A minibinder against a bacterial glycosyltransferase

A phenylalanine sat on a loop of the target, offering its aromatic ring to whatever lay alongside. The target was a glycosyltransferase from Campylobacterales, possibly a single domain of it, and the binder was a 67-residue helical miniprotein. The structures and outcomes here all came from computer modelling, so they are predictions of binding rather than measurements.

The target sequence was: MQKNSFIIGFVGRINEFKGQYLLIEAMKKLKIKKLDVKAYFVGHPMNEEYLNSLKEKVKNYNLENEIHFLGFSKEPDKFMQACDVIVAASKNETFGLVVIEAMKNQTSIIASNSGGFLEIIDDRINGLLFENENIEDLALKIEELYNDKDLKDNLVLEAKKKVDLEFDSEIQFKKLKEFMKGN

The starting binder was: MKREFANISENEFYDLVDNGVVLLRAIDKGEGFAPRYLEELLEEARSKLTPDEFEEFMEEVDRELKQ

That ring belonged to the target's Phe95. Each candidate carried substitutions in the binder and was compared with the best design so far, initially the starting one.

We begin with Glu44His, in the binder's second helix, where the glutamate only grazed the target's Thr94 and Phe95. Predicted binding was essentially unchanged, and the starting design stayed. The histidine lay against Phe95 and binder Leu38 reached target Leu176, but binder Glu40 lost Phe95, so gains and losses may have cancelled.

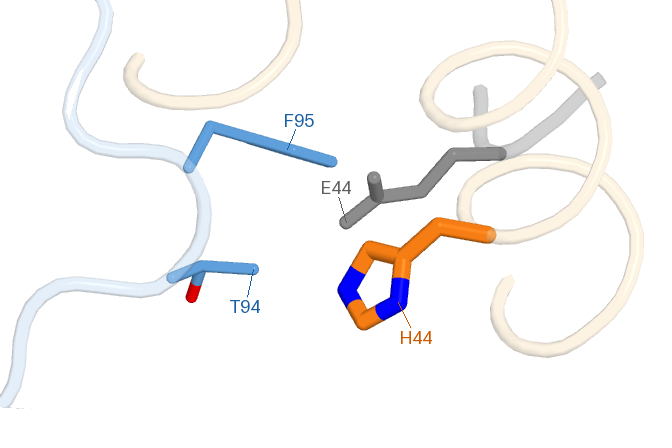
Glu44His beside Thr94 and Phe95, with the old side chain gray, the new one orange and target residues blue. The close-ups each come from a single predicted structure, whose polar contacts are dashed; the description keeps to bonds found in a majority of the models.

The next candidate combined Ser9Lys, Val22Gly and Lys29Ile. Ser9, in a loop, had no lasting partner; in the first helix, Val22 rested on target Leu97 and Lys29 formed a salt bridge with target Asp77. Predicted binding fell sharply, and the model could not place the binder reliably. A missing hydrophobic contact, a broken charge pair or a helix loosened by glycine could each have contributed.

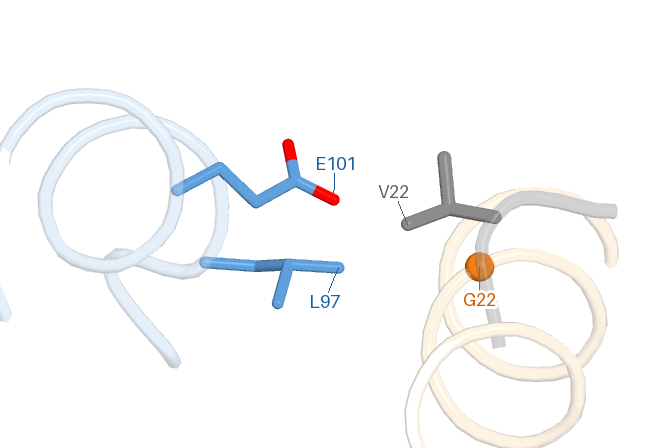
Val22Gly near the target's Leu97 and Glu101.

Leu23Ile altered another first-helix residue resting on target Leu97. It made no appreciable difference to predicted binding and was not kept. Isoleucine held the same contact, suggesting that either shape of greasy side chain fitted.

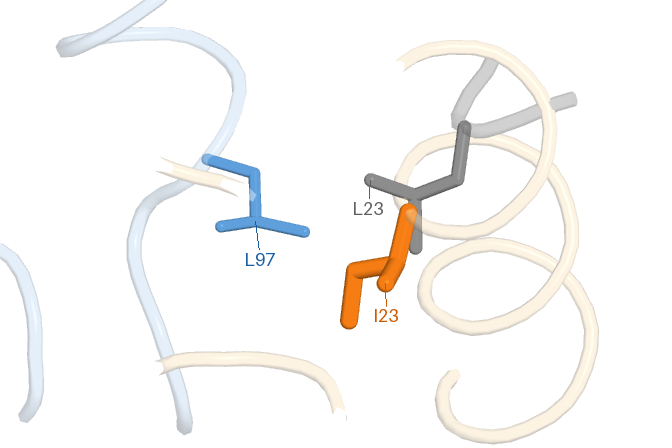
Leu23Ile next to the target's Leu97.

Leu41Val came with Glu64Leu. Leu41 lay against target Phe95, while Glu64, in the third helix, paired with target Arg13. The combination was predicted to strengthen binding and became the best design so far. Val41 kept Phe95, and Leu64 merely brushed Arg13. Binder Glu44 settled onto Phe95 as binder Asn19 left it. The smaller valine may have let the helix sit differently, though neither substitution was tested alone.

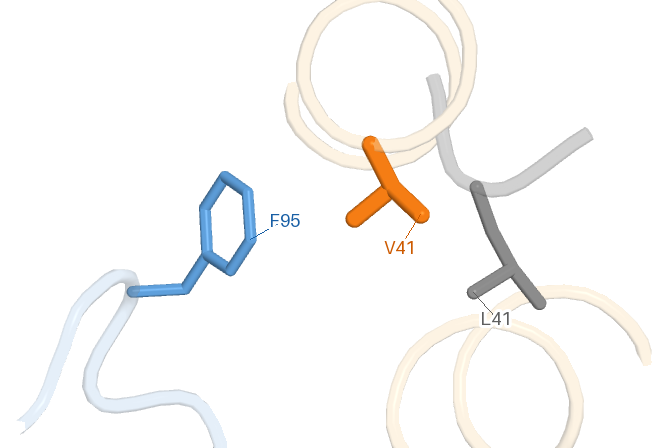
Leu41Val against the target's Phe95.

Then came Arg25Asn, Glu39Arg and Glu40Tyr. Arg25 skimmed target Phe72, while the second-helix residues Glu39 and Glu40 leaned on target Phe179 and Phe95, respectively. Predicted binding stayed about level, and none was adopted. Asn25 had no regular partner, Arg39 and Tyr40 held the same rings, and binder Arg36 met target Phe167. Both rings apparently tolerated different long side chains.

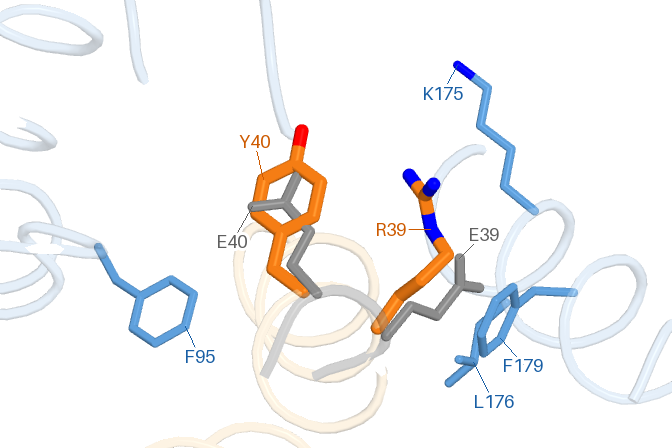
Glu39Arg and Glu40Tyr with the target's Phe95, Lys175, Leu176 and Phe179.

Gly30Ala was paired with Glu39Asp. Gly30, in the loop between the first two helices, made a backbone hydrogen bond to target Ser169, and Glu39 touched Phe179. Predicted binding was reduced. Ala30 only grazed the target's Ser169 and Phe173, and Asp39 lost its contact, although binder Arg36 again found Phe167. Aspartate was probably too short, and alanine may have disturbed the turn.

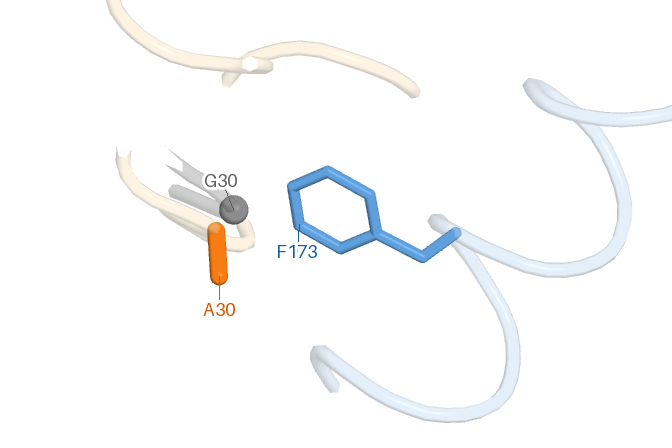
Gly30Ala near the target's Phe173.

Asp18Leu replaced a first-helix residue that lay against target Arg13 and formed a salt bridge with it. This was predicted to weaken binding severely, and no dependable binding position emerged. Leucine is similar in size but uncharged, so the charge pair was probably an anchor.

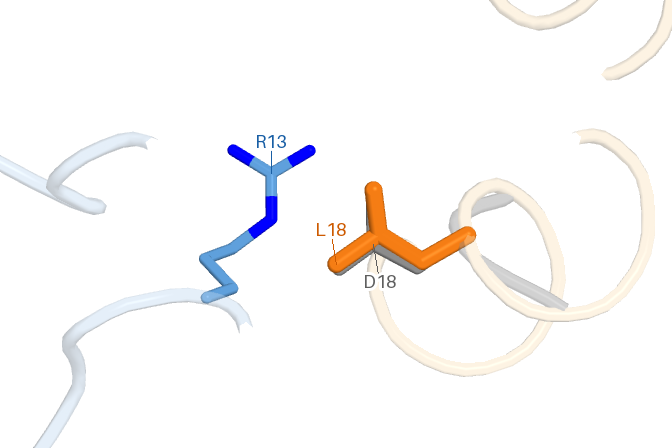
Asp18Leu, laid onto the earlier design's pose, beside the target's Arg13.

Phe33Leu and Glu44Met sat toward opposite ends of the second helix. Phe33 nestled among the target's Ile100, Lys104 and Phe167, and Glu44 touched Phe95. Predicted binding dropped steeply, leaving the binder's placement uncertain. Leucine may have underfilled the space the ring had occupied, but the methionine could not be cleared of blame.

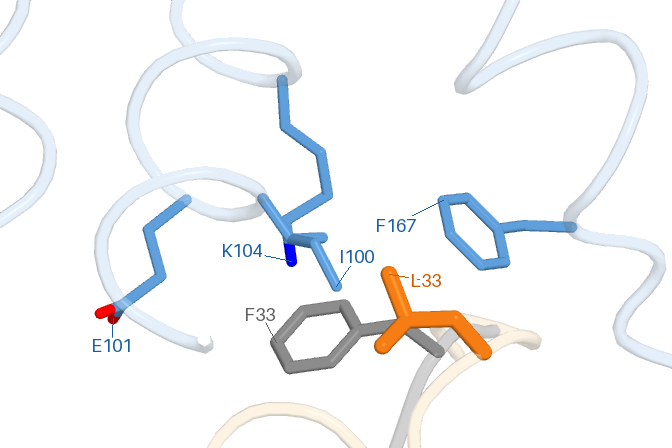
Phe33Leu among the target's Ile100, Glu101, Lys104 and Phe167.

Tyr14Pro changed a first-helix residue lying across the target's Arg13 and Met46. The model predicted weaker binding. Proline still touched both, so no lost partner explained it. It offers less surface than tyrosine, however, and it can distort a helix.

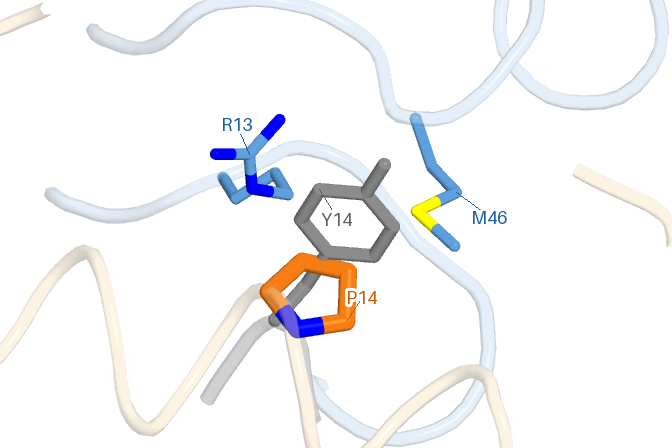
Tyr14Pro with the target's Arg13 and Met46.

Glu44His returned, now alongside Val41 and Leu64, with the glutamate already resting on target Phe95. Predicted binding improved, making this the best design so far. His44 kept that contact, and binder Leu16 joined it on the ring. Since the same substitution had been neutral earlier, its value seemed to depend on the surrounding packing.

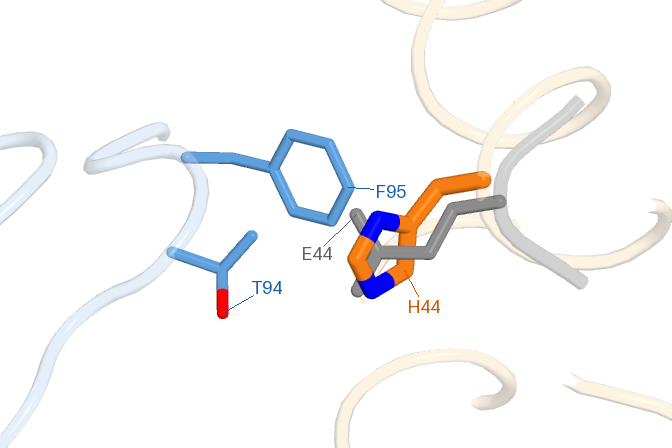
Glu44His beside the target's Thr94 and Phe95.

Asp28Ala and Glu55Asp, in the first and third helices, changed residues with no persistent target partners. Predicted binding declined. Neither new residue engaged the target, but binder Asn11 lost a hydrogen bond to target Asn15. Any effect was presumably indirect, and the contacts did not reveal its route.

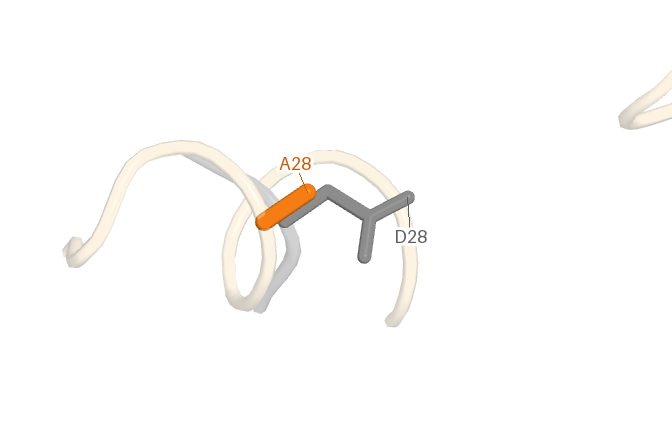
Asp28Ala, with no target residue close enough to be drawn.

Another candidate joined Gly32Ala to Phe33Leu. The loop glycine brushed the target's Phe167, Ser169 and Gln172, and Phe33 occupied its niche by Ile100, Lys104 and Phe167. The pair was predicted to weaken binding greatly. The binder shifted, with Ala32 against Ser169 and Leu33 retaining only Phe167. The hydrogen bonds from binder Asn11 and Gly30 vanished, as did the contact between binder Pro35 and target Gln172. Suspicion again fell on losing the ring, although Phe33Leu was never tested alone.

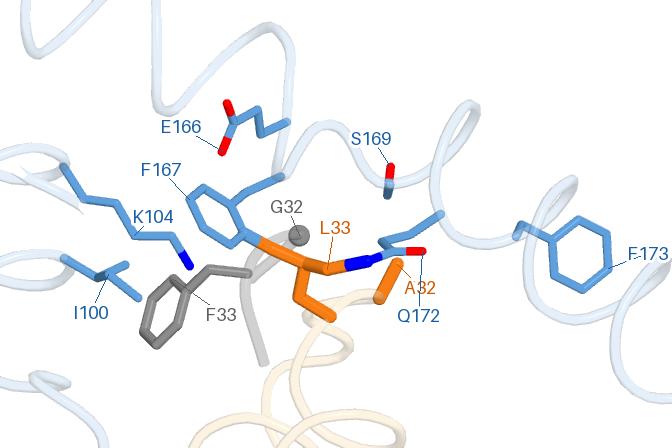
Gly32Ala and Phe33Leu amid the target's Ile100, Lys104, Phe167 and Ser169.

Asn11Glu, Arg36Lys and Tyr37Gln followed. In the first helix, Asn11 hydrogen-bonded to target Asn15 and touched target Phe17. In the second, Arg36 leaned on target Phe167, and Tyr37 covered the target's Leu97, Ile100 and Phe167. Predicted binding was reduced. Glu11 moved to Met46, Lys36 had no stable partner, Gln37 kept only Ile100, and binder Gly30 lost its hydrogen bond. Poorer coverage of the hydrophobic patch was a plausible cause.

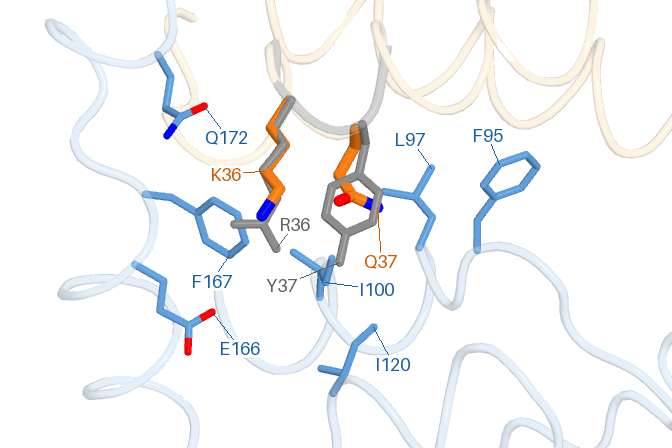
Arg36Lys and Tyr37Gln near the target's Phe95, Leu97, Ile100 and Phe167.

Asn11Glu was then tried alone, again replacing the partner of target Asn15 and Phe17. Predicted binding hardly moved, and the asparagine stayed. Glu11 gave up the hydrogen bond but touched both Phe17 and Met46. This pointed to binder positions 36 and 37 as the likelier source of the preceding loss.

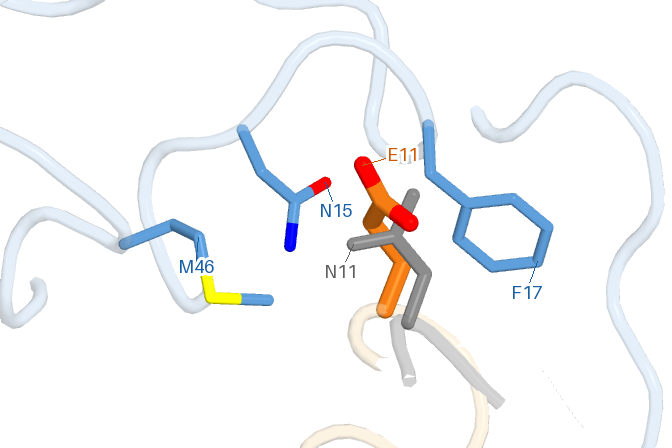
Asn11Glu with the target's Asn15, Phe17 and Met46.

Tyr14Val, Arg25Ile and Glu39Gly arrived together. Tyr14 spanned the target's Arg13 and Met46, Arg25 skimmed Phe72, and Glu39 touched Phe179. The prediction was for weaker binding. Val14 kept both partners, while Ile25 and Gly39 had none. As with Pro14 and Asp39, smaller side chains may have covered too little of the target.

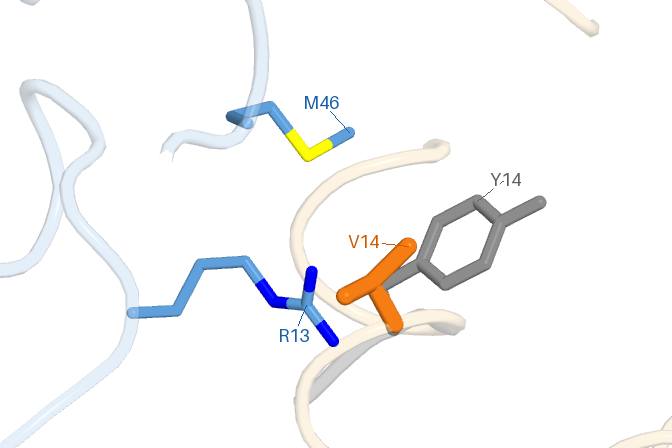
Tyr14Val beside the target's Arg13 and Met46.

Arg25Ile also appeared with Glu39Ile and Glu40Arg, at positions that grazed target Phe72, touched Phe179 and touched Phe95, respectively. This set was predicted to strengthen binding and became the best design so far. Ile25 stayed clear of the target, but Ile39 reached both Leu176 and Phe179. Arg40 kept Phe95 and added a salt bridge to target Glu119. Binder Arg36 gained a salt bridge and a backbone hydrogen bond with target Glu166, and binder Tyr37 reached Phe95. Better hydrophobic and charge matching probably helped, though the credit could not be divided.

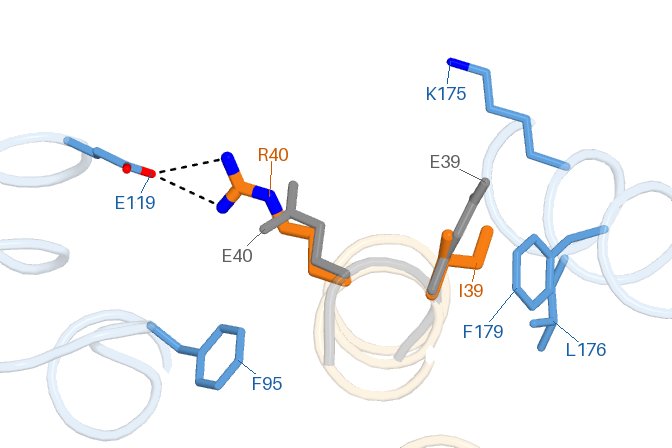
Glu39Ile and Glu40Arg with the target's Phe95, Glu119, Leu176 and Phe179.

Asp15His and Glu31Gln each removed a negative charge. First-helix Asp15 paired with target Lys18, despite lying near the like-charged target Glu93, and loop residue Glu31 lay along target Lys104 in a salt bridge. Predicted binding was much reduced. His15 touched Phe17 and Phe95 and hydrogen-bonded to Lys18 and Glu93, while Gln31 still touched Lys104. Elsewhere, binder Asn19 gained Phe95 and Gly32 bonded to Ser169, while Glu10 lost Met46. The new contacts apparently could not make up for the missing salt bridges.

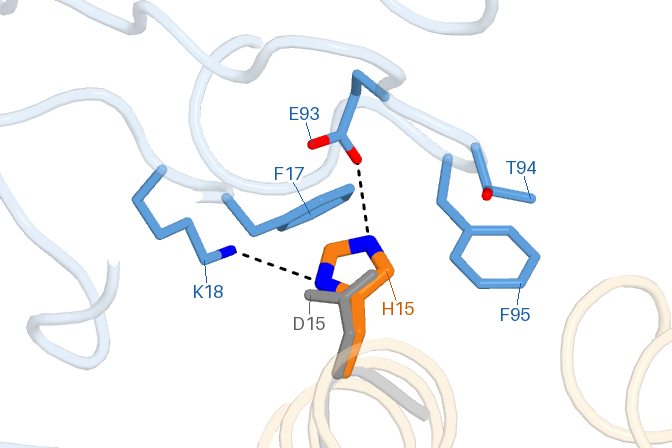
Asp15His among the target's Phe17, Lys18, Glu93, Thr94 and Phe95.

Leu23Val, Glu31Met and Tyr37Phe made up another candidate. Leu23 rested on target Leu97, Glu31 paired with Lys104, and Tyr37 covered Phe95, Leu97, Ile100 and Phe167. A large loss of binding was predicted, with no trustworthy arrangement of the complex. As in the previous candidate, the charge at position 31 was gone, but the shorter valine or the missing hydroxyl could also have mattered.

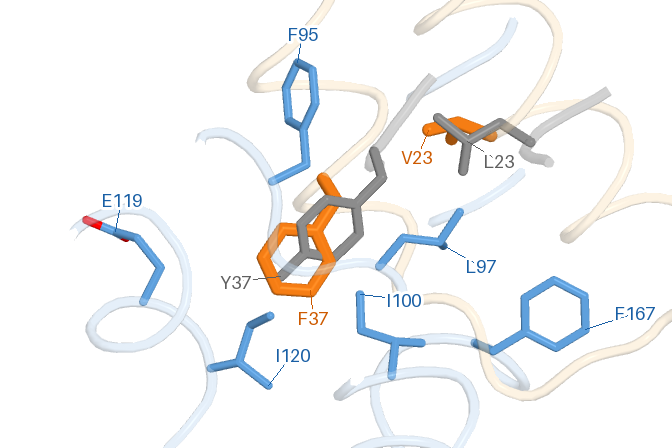
Leu23Val and Tyr37Phe near the target's Phe95, Leu97, Ile100 and Phe167.

The best design overall therefore carried Arg25Ile, Glu39Ile, Glu40Arg, Leu41Val, Glu44His and Glu64Leu. Its predicted binding was far stronger than the starting design's, and its interface was modelled with confidence.

Its sequence was: MKREFANISENEFYDLVDNGVVLLIAIDKGEGFAPRYLIRVLEHARSKLTPDEFEEFMEEVDRLLKQ

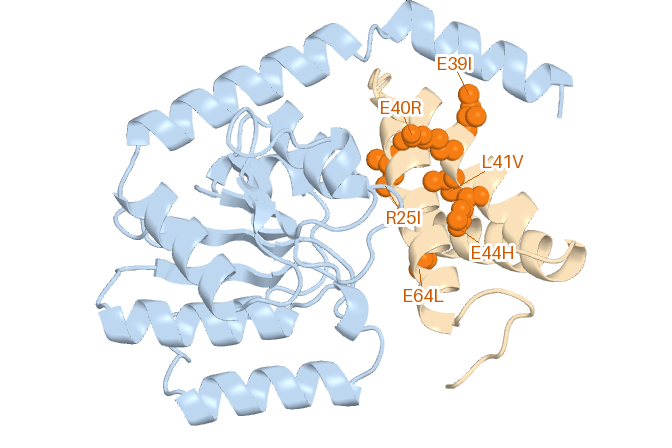
The final complex, with the target pale blue, the binder pale orange and side chains that differ from the start as orange spheres.

So what did this target want? The predictions favored a binder that surrounded the target's Phe95, here with Leu16, Tyr37, Arg40, Val41 and His44. They favored aromatic rings at binder positions 33 and 37 over the target's Leu97, Ile100 and Phe167, leucine or isoleucine at 23, and tyrosine at 14. At binder position 39, they favored a hydrophobic side chain able to reach the target's Leu176 and Phe179.

Around that core, the predictions favored matched charges: binder Asp18, Asp15 and Glu31 facing the target's Arg13, Lys18 and Lys104, and binder Arg36 and Arg40 facing its Glu166 and Glu119. The evidence was cleanest for Asp18, since most other substitutions came in groups. The changes to avoid, on these predictions, were neutralizing those acidic residues, shrinking the aromatic ones, putting aspartate or glycine at 39, placing proline in the first helix, and probably enlarging the loop glycines at 30 and 32.